# Recognizing a mixed polar and nonpolar surface on an ADF-H domain

A surface that mixes charged and nonpolar side chains poses a chemical problem: a binder must cover the oily groups without leaving the charges stripped of water and unpaired. An antibody Fv faced such a site on the ADF-H domain-containing protein of Artemia franciscana.

Target sequence: MNVGFTVVDNCKIIFDQIKNGKMFRYVIYYIRNETAVEVEKTGERNASYDDFLKDLMVENGGEKECRYGVFDFQYTHHWQGTSETVLEKLILVGWCPGEARPKEKMLYASALDALKRFLGNHFQYIQATDYREASYETVEAKLNSMVRS

Starting design: VH: DVQLQESGPSLVKPSQTLSLTCSVTGDSKSGNNVSWIRKFPGNRLEYMGYVAYGGRTSYNPSLKSRISITRDTSKNQYYLDLNSVTTEDTATYYCANLPSGYWGQGTLVTVSA VL: DIVLTQSPATLSVTPGNSVSLSCRASQSLGLLVHWYQQKSHESPRLLIKFARYRESGIPSRFSGSGSGTDFTLSINSVETEDFGMYFCQQFVSPLYTFGGGTKLEIK

Structure prediction before any mutation:
């Protein structure tokens, strides 16, 4: 049993507080010591998607870094006819900006499958290398394209 | 930003119920997670519990038989009831929006015969 | 319940010197620890969010470090206004417990 990365239990504890408990709206995960995926930050239920992107798109000393983020995404879907509904979908965003260090990008690409398996299949994965790919409009369009009328 | 203020009696007799109100103002329209914390003489902080957005509560197990945290979303007010108080419940009581770190000014409650 | 153990209980320092305050957790918290300062007759003041992120308006002499179970608040060149109580708080388990505190006092 050699998986290369450990996903620390607090990742799932917080994920469940988003999915089931509705206590937090989002979480940011990072890789500690090149070996462990851990929780970094949370956002409250009143947090906006822009708040999430600000925490996800980390810079340290001007250097862009990778992160994972889970957000409880709410969007409006327009059905044929007159009805609208608000849908909710958990998204997992893999933030891997093109300007990040090559080793950083490799680490986050390598740990992704371990994180996905640990959290389960209750989310839509979104890979993003720039702001546009993670934007509300891009994610909303992707989620709407997956809903059948 | 969120602003919080506690109100209620400063003196409560043993065996009675301590009842405090937290009034919340600010730009949130969807409600807040409101926690109650108390500071004992000797500077120990105790997390008492919270009511989350949507009405879910969580209580410190050491207080669970005596504590109730409720809210009135139309008034944006949050209430702490602590039953059957003793002199050991003498403390400064805070309401707070956590984890964001907005705290009320606190109110000293003395439990004395 | 997650237990936070702060040490030392009291720390005496001459202004101008630097100090480090410890917070240890009974289980891994990732970075989900906040640090507070509380002076007499005041509400807690948030200093550091999520172990290492200084809150807006907090002087740069304050910094946080650590992850997992061991966390440190550092104060470089302590000033007279820094004396008071310091607490850590965790945000992993819904009980959101505090540490026992460290009193920072003038030597």
């Amino acid at each position: 049993m050699n998986v290369g990365f450990t996903v620390v239990d607090n990742c799932k504890i917080i994920f469940d507080q988003i999915k089931n408990g509705k206590m937090f709206r989002y979480v940011i995960y990072y890789i500690r010591n090149e070996t462990a995926v851990e929780v970094e930050k949370t956002g409250e239920r009143n947090a906006s998607y822009d708040d999430f992107l600000k925490d996800l798109m980390v810079e340290n000393g001007g250097e862009k870094e990778c992160r994972y983020g889970v957000f409880d995404f709410q969007y409006t879907h327009h059905w044929q006819g007159t009805s609208e509904t608000v849908l909710e979908k958990l998204i997992l965003v893999g933030w891997c900006p093109g300007e990040a260090r090559p080793k950083e990008k490799m680490l986050y690409a390598s740990a992704l499958d371990a994180l996905k398996r640990f959290l389960g299949n209750h989310f839509q994965y979104i890979q993003a290398t720039d702001y546009r790919e993670a934007s509300y409009e891009t994610v909303e369009a992707k989620l709407n394209s997956m809903v059948r009328s | 930003d969120v602003q919080l203020q506690e109100s209620g009696p400063s003196l409560v007799k043993p065996s009675q119920t301590l009842s405090l109100t937290c009034s919340v103002t600010g730009d949130s329209k969807s409600g807040n997670n409101v926690s109650w914390i108390r500071k004992f003489p000797g500077n120990r902080l105790e997390y008492m519990g919270y009511v989350a957005y949507g009405g879910r509560t969580s209580y410190n197990p050491s207080l669970k038989s005596r504590i109730s945290i409720t809210r009135d979303t139309s008034k944006n007010q949050y209430y702490l009831d602590l039953n059957s108080v003793t002199t050991e419940d003498t403390a400064t009581y805070y309401c707070a929006n956590l984890p964001s770190g907005y705290w009320g000014q606190g109110t000293l409650v003395t439990v004395s015969a | 319940d997650i237990v936070l153990t702060q040490s030392p209980a009291t720390l005496s320092v001459t202004p101008g010197n630097s100090v480090s305050l410890s917070c240890r957790a009974s289980q891994s918290l990732g970075l989900l620890v906040h640090w507070y300062q509380q002076k007499s007759h005041e509400s807690p003041r948030l200093l550091i969010k999520f172990a290492r992120y200084r809150e807006s308006g907090i002087p740069s002499r304050f910094s946080g470090s650590g992850s997992g179970t061991d966390f440190t608040l550092s104060i470089n060149s302590v000033e007279t206004e820094d004396f008071g109580m310091y607490f850590c708080q965790q945000f992993v388990s819904p009980l959101y417990t505090f540490g026992g505190g460290t009193k920072l006092e003038i030597k």

All structures and changes in binding were computed, and none was confirmed by measurement. Numbering is sequential along each chain, with binder residues marked VH or VL. Each design was built on the current lead, initially the starting design, and compared with it.

## The target's strands and Met23

The first design put asparagine in place of VL Phe50, whose ring lay against target Lys41 and Thr42. The substitution was predicted to reduce affinity. Asparagine only grazed those residues and target Glu40, suggesting that a small amide could not replace the ring's broad packing surface.

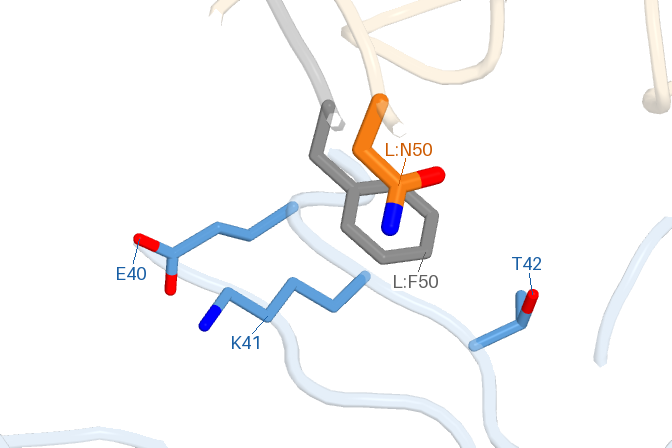
Asparagine (orange) in place of VL Phe50 (gray), with target Glu40, Lys41 and Thr42 (blue). Throughout, dashed lines are the polar contacts of just the one model drawn; the text counts only contacts that most of the models share.

Next came lysine in place of VH Leu98, which skimmed target Glu44, and asparagine in place of VL Ser28, which hydrogen-bonded to target Glu38 and, through backbone, Asn10. The variant was predicted to bind far worse. It could not be placed reliably on the target, so no contacts explained the loss.

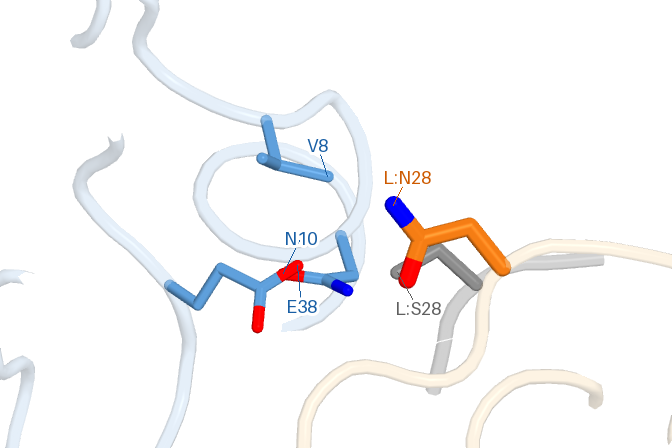
Asparagine in place of VL Ser28, overlaid on the earlier pose with target Val8, Asn10 and Glu38.

Arginine in place of VH Asn97, at the fringe of target Glu44, accompanied tryptophan in place of VL Leu32, which nestled among target Ile14, Val39, Lys41 and Thr42. Against the current lead, the pair lost heavily on predicted binding. No dependable pose emerged. The indole may have been too bulky, although the arginine could also have been responsible.

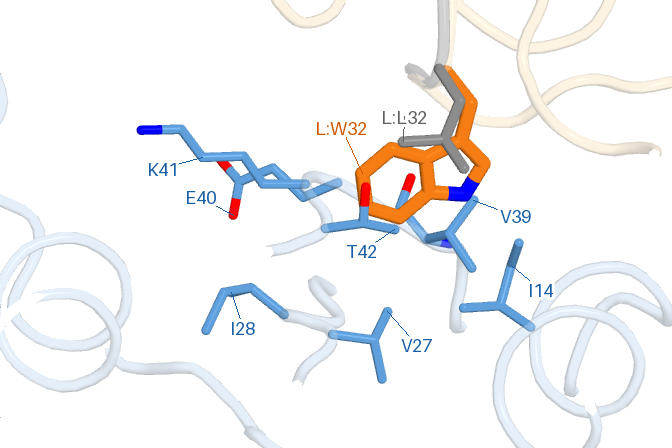
Tryptophan in place of VL Leu32, overlaid on the earlier pose with target Ile14, Val27, Ile28 and Val39 through Thr42.

Another design had aspartate in place of VH Asn33, which touched target Met23, and isoleucine in place of VL Leu31, which contacted target Tyr30 and Glu40 and paired backbones with Val39. The modelled complex was far less stable, and its geometry was uncertain. A charge beside methionine and branching beside a backbone hydrogen bond were both possible liabilities.

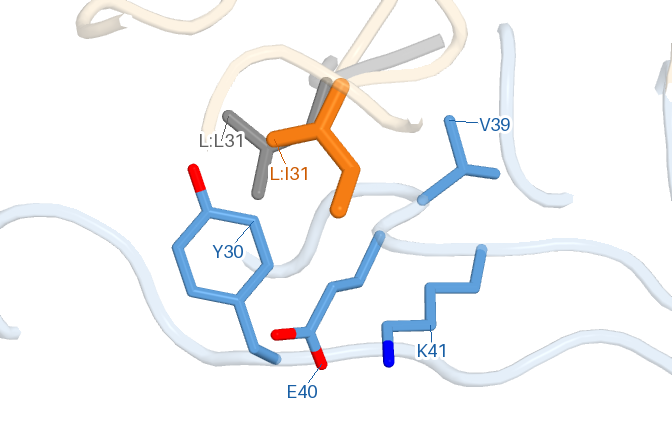
Isoleucine in place of VL Leu31, overlaid on the earlier pose with target Tyr30, Val39, Glu40 and Lys41.

Glutamate in place of VH Tyr50, another neighbor of target Met23, came with tyrosine in place of VH Asn97, near target Glu44. The substitutions sharply reduced predicted affinity. Burying a carboxylate against methionine might have been costly, but without a trustworthy pose this remained conjecture.

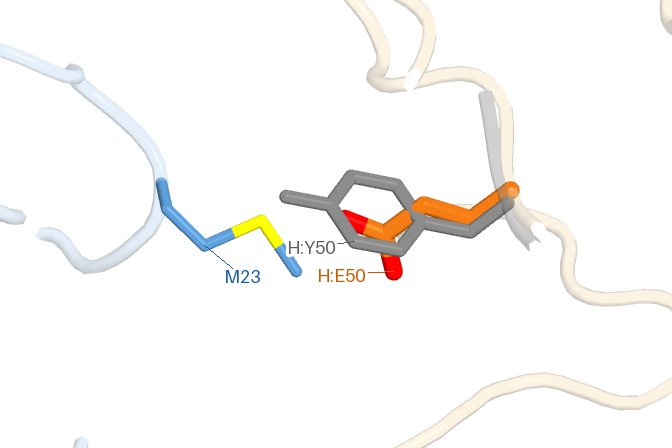
Glutamate in place of VH Tyr50, overlaid on the earlier pose with target Met23.

Still the current lead, the starting design then received valine in place of VH Tyr50, against target Met23, and isoleucine in place of VL Leu32, among target Ile14, Val39, Lys41 and Thr42. This variant was predicted to bind better and became the current lead. Valine kept the Met23 contact, while isoleucine kept only Val39 and Lys41. Hydrogen bonds from VL Tyr53 to target Glu40 and from VL Tyr96 to target Gln17 disappeared, so the contacts did not explain the gain.

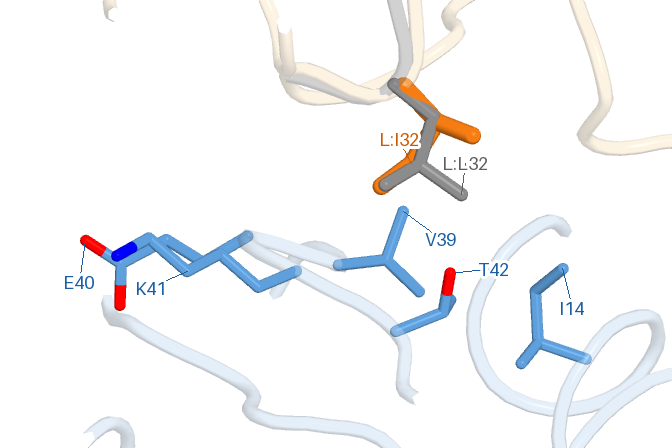
Isoleucine in place of VL Leu32, with target Ile14 and Val39 through Thr42.

## Around target Phe24 and Glu40

Asparagine in place of VH Gly31, which had no steady contact, was combined with phenylalanine in place of VL Tyr96, which brushed target Met23 and Phe24. The pair won on predicted binding, and both mutations were carried forward. Phenylalanine now packed against those residues, while asparagine just reached target Arg45. Losing the hydroxyl plausibly suited this nonpolar patch, though neither mutation was tested alone.

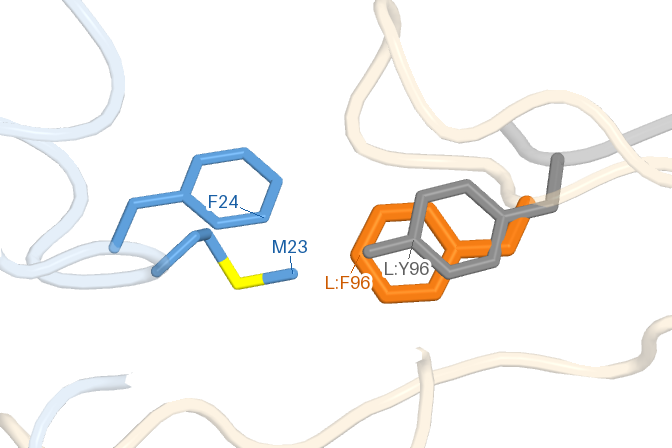
Phenylalanine in place of VL Tyr96, with target Met23 and Phe24.

The next design put arginine in place of VL Leu31, which rested against target Glu40 and shared a backbone hydrogen bond with Val39. The complex was computed to be more stable, and this design became the current lead. Arginine preserved both contacts, packed against target Tyr30 and formed a salt bridge with Glu40. Its long stem and charged tip apparently outweighed any repulsion from nearby target Arg67.

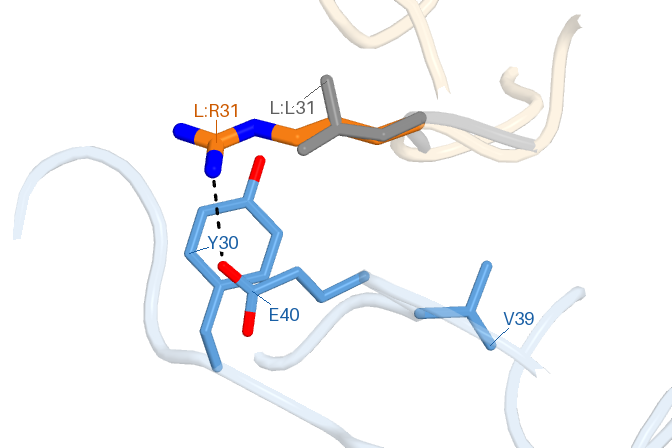
Arginine in place of VL Leu31, with target Tyr30, Val39 and Glu40.

Phenylalanine in place of VH Asn33, which touched target Met23 and hydrogen-bonded to its backbone, was paired with glutamine in place of VH Pro99, which lay against target Phe24 and Glu44. Predicted affinity fell steeply. Phenylalanine contacted target Met23 and Arg45, and glutamine kept proline's partners while taking over the bond to Met23. However, VL Val92 lost its backbone hydrogen bond to target Gln17, hinting that the larger residues had shifted the fit.

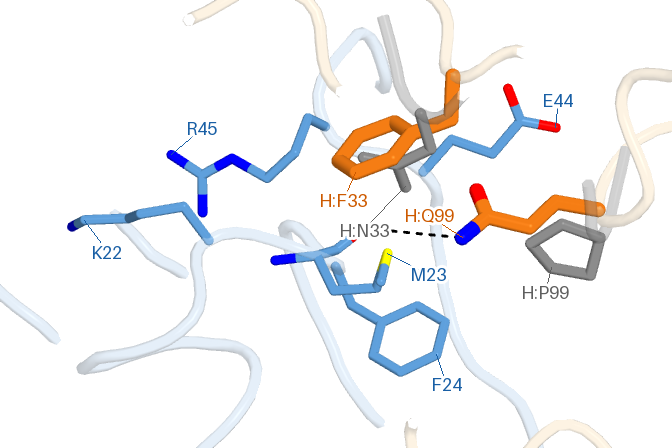
Glutamine in place of VH Pro99 and phenylalanine in place of VH Asn33, with target Lys22, Met23, Phe24, Glu44 and Arg45.

## The target's lysines

Glutamate was tried in place of VL Tyr53, which leaned on target Lys41. The variant was predicted to bind about equally and was not retained. A salt bridge to Lys41 formed, perhaps only repaying the lost ring packing and the cost of desolvating the charges.

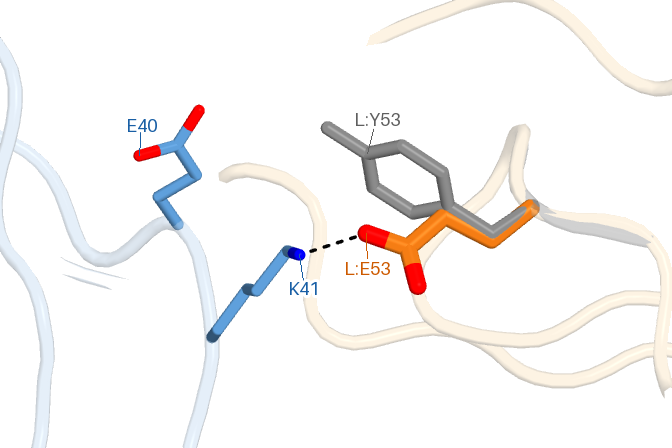
Glutamate in place of VL Tyr53, with target Glu40 and Lys41.

The same mutation beside target Lys41 returned with asparagine in place of VH Gly54, which had no persistent partner. This design roughly tied on predicted binding, leaving the current lead unchanged. The salt bridge recurred and asparagine met target Lys22, a contact that apparently added little.

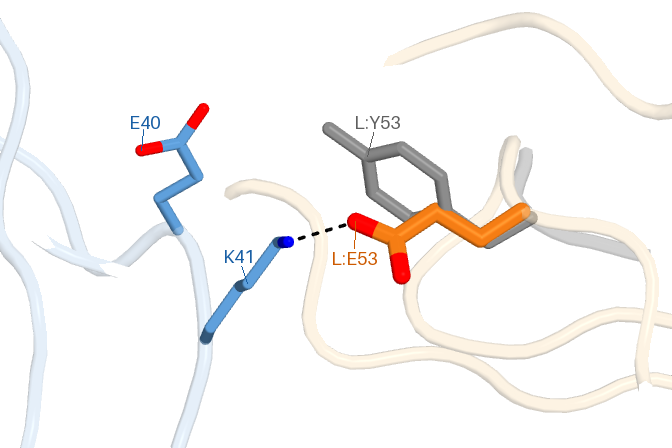
Glutamate in place of VL Tyr53 in the double mutant, with target Glu40 and Lys41.

## The helix at target Asn10 and its surroundings

Arginine in place of VL Ser28, hydrogen-bonded to target Asn10 and Glu38, came with phenylalanine in place of VL Leu29, which grazed target Asn10 and Val39. The variant was expected to bind far worse. Both new residues made backbone hydrogen bonds to Asn10. Arginine touched target Val8 and formed a salt bridge with Glu38, but approached target Arg32. That repulsion, or the added bulk in the loop, may have overridden the gains.

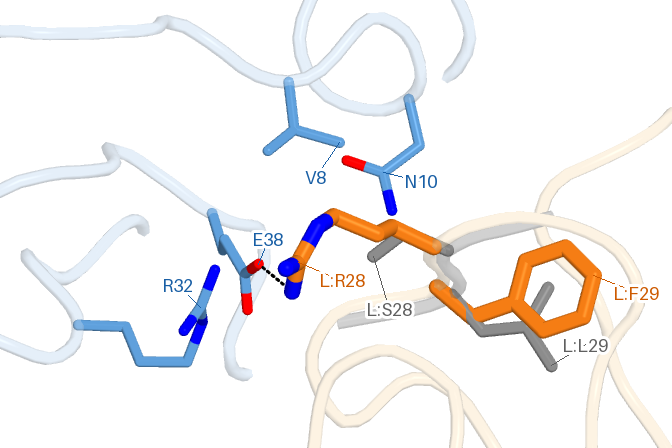
Arginine in place of VL Ser28 and phenylalanine in place of VL Leu29, with target Val8, Asn10, Arg32 and Glu38.

Alanine in place of VH Pro99, against target Phe24 and Glu44, accompanied isoleucine in place of VL Val92, which contacted target Asn10 and Ile13 and made a backbone hydrogen bond to Gln17. The modelled complex was much less stable. Isoleucine gained target Ile14 but lost the Gln17 bond, alanine scarcely reached Glu44, and VH Ser100 lost its backbone bond to Glu44. New packing of VH Arg56 against target Asn20 and Gly21 seemingly could not compensate.

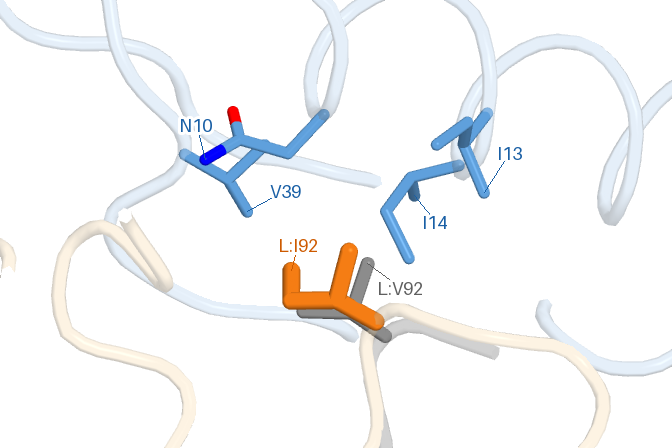
Isoleucine in place of VL Val92, with target Asn10, Ile13, Ile14 and Val39.

Tyrosine in place of VL Ile32, against target Val39 and Lys41, was combined with tryptophan in place of VL Phe50, against target Lys41 and Thr42. The pair lost to the current lead by a wide margin in predicted binding. No reliable arrangement was found, though two enlarged side chains could have crowded the same strand.

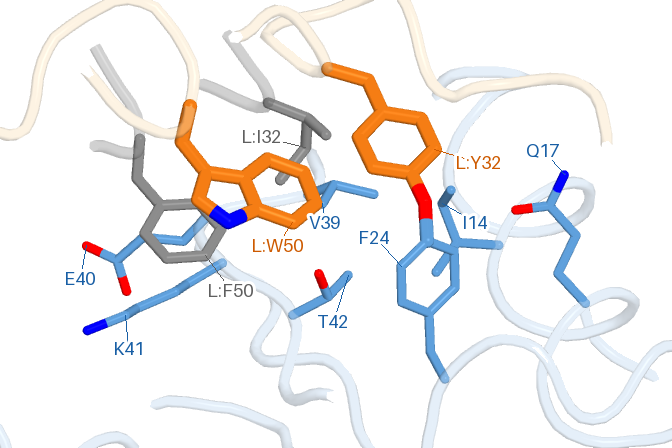
Tyrosine in place of VL Ile32 and tryptophan in place of VL Phe50, overlaid on the earlier pose with target Ile14, Gln17, Phe24 and Val39 through Thr42.

## The whole interface

The best design carried the new residues VH Asn31 and Val50 and VL Arg31, Ile32 and Phe96. It was predicted to bind far better than the start, with a confidently modelled interface.

Final design: VH: DVQLQESGPSLVKPSQTLSLTCSVTGDSKSNNNVSWIRKFPGNRLEYMGVVAYGGRTSYNPSLKSRISITRDTSKNQYYLDLNSVTTEDTATYYCANLPSGYWGQGTLVTVSA VL: DIVLTQSPATLSVTPGNSVSLSCRASQSLGRIVHWYQQKSHESPRLLIKFARYRESGIPSRFSGSGSGTDFTLSINSVETEDFGMYFCQQFVSPLFTFGGGTKLEIK

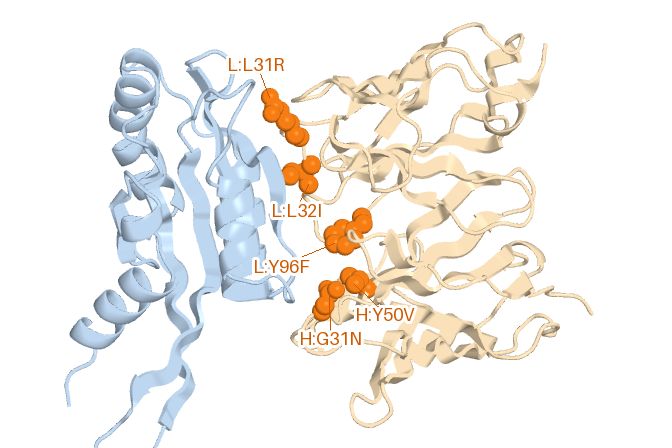
The final complex, with the target pale blue, the binder pale orange and the mutated side chains as orange spheres.

Along the target strand from Glu38 to Thr42, the predictions favored a small hydrogen-bonding residue at VL 28, arginine at VL 31, a medium aliphatic side chain at VL 32 and phenylalanine at VL 50. Around target Met23 and Phe24, they favored nonpolar residues at VL 96 and VH 50, with a neutral amide at VH 33. VH Pro99 and VL Val92 were best retained, along with the backbone hydrogen bonds to target Gln17, Val39 and Glu44. VL 53 accepted tyrosine or glutamate.

Single mutations supported only the conclusions at VL 31, 50 and 53. More tentatively, the paired mutations argued against aromatic bulk at VL 32, larger residues at VL 28 or VH 97, and acidic groups beside target Met23.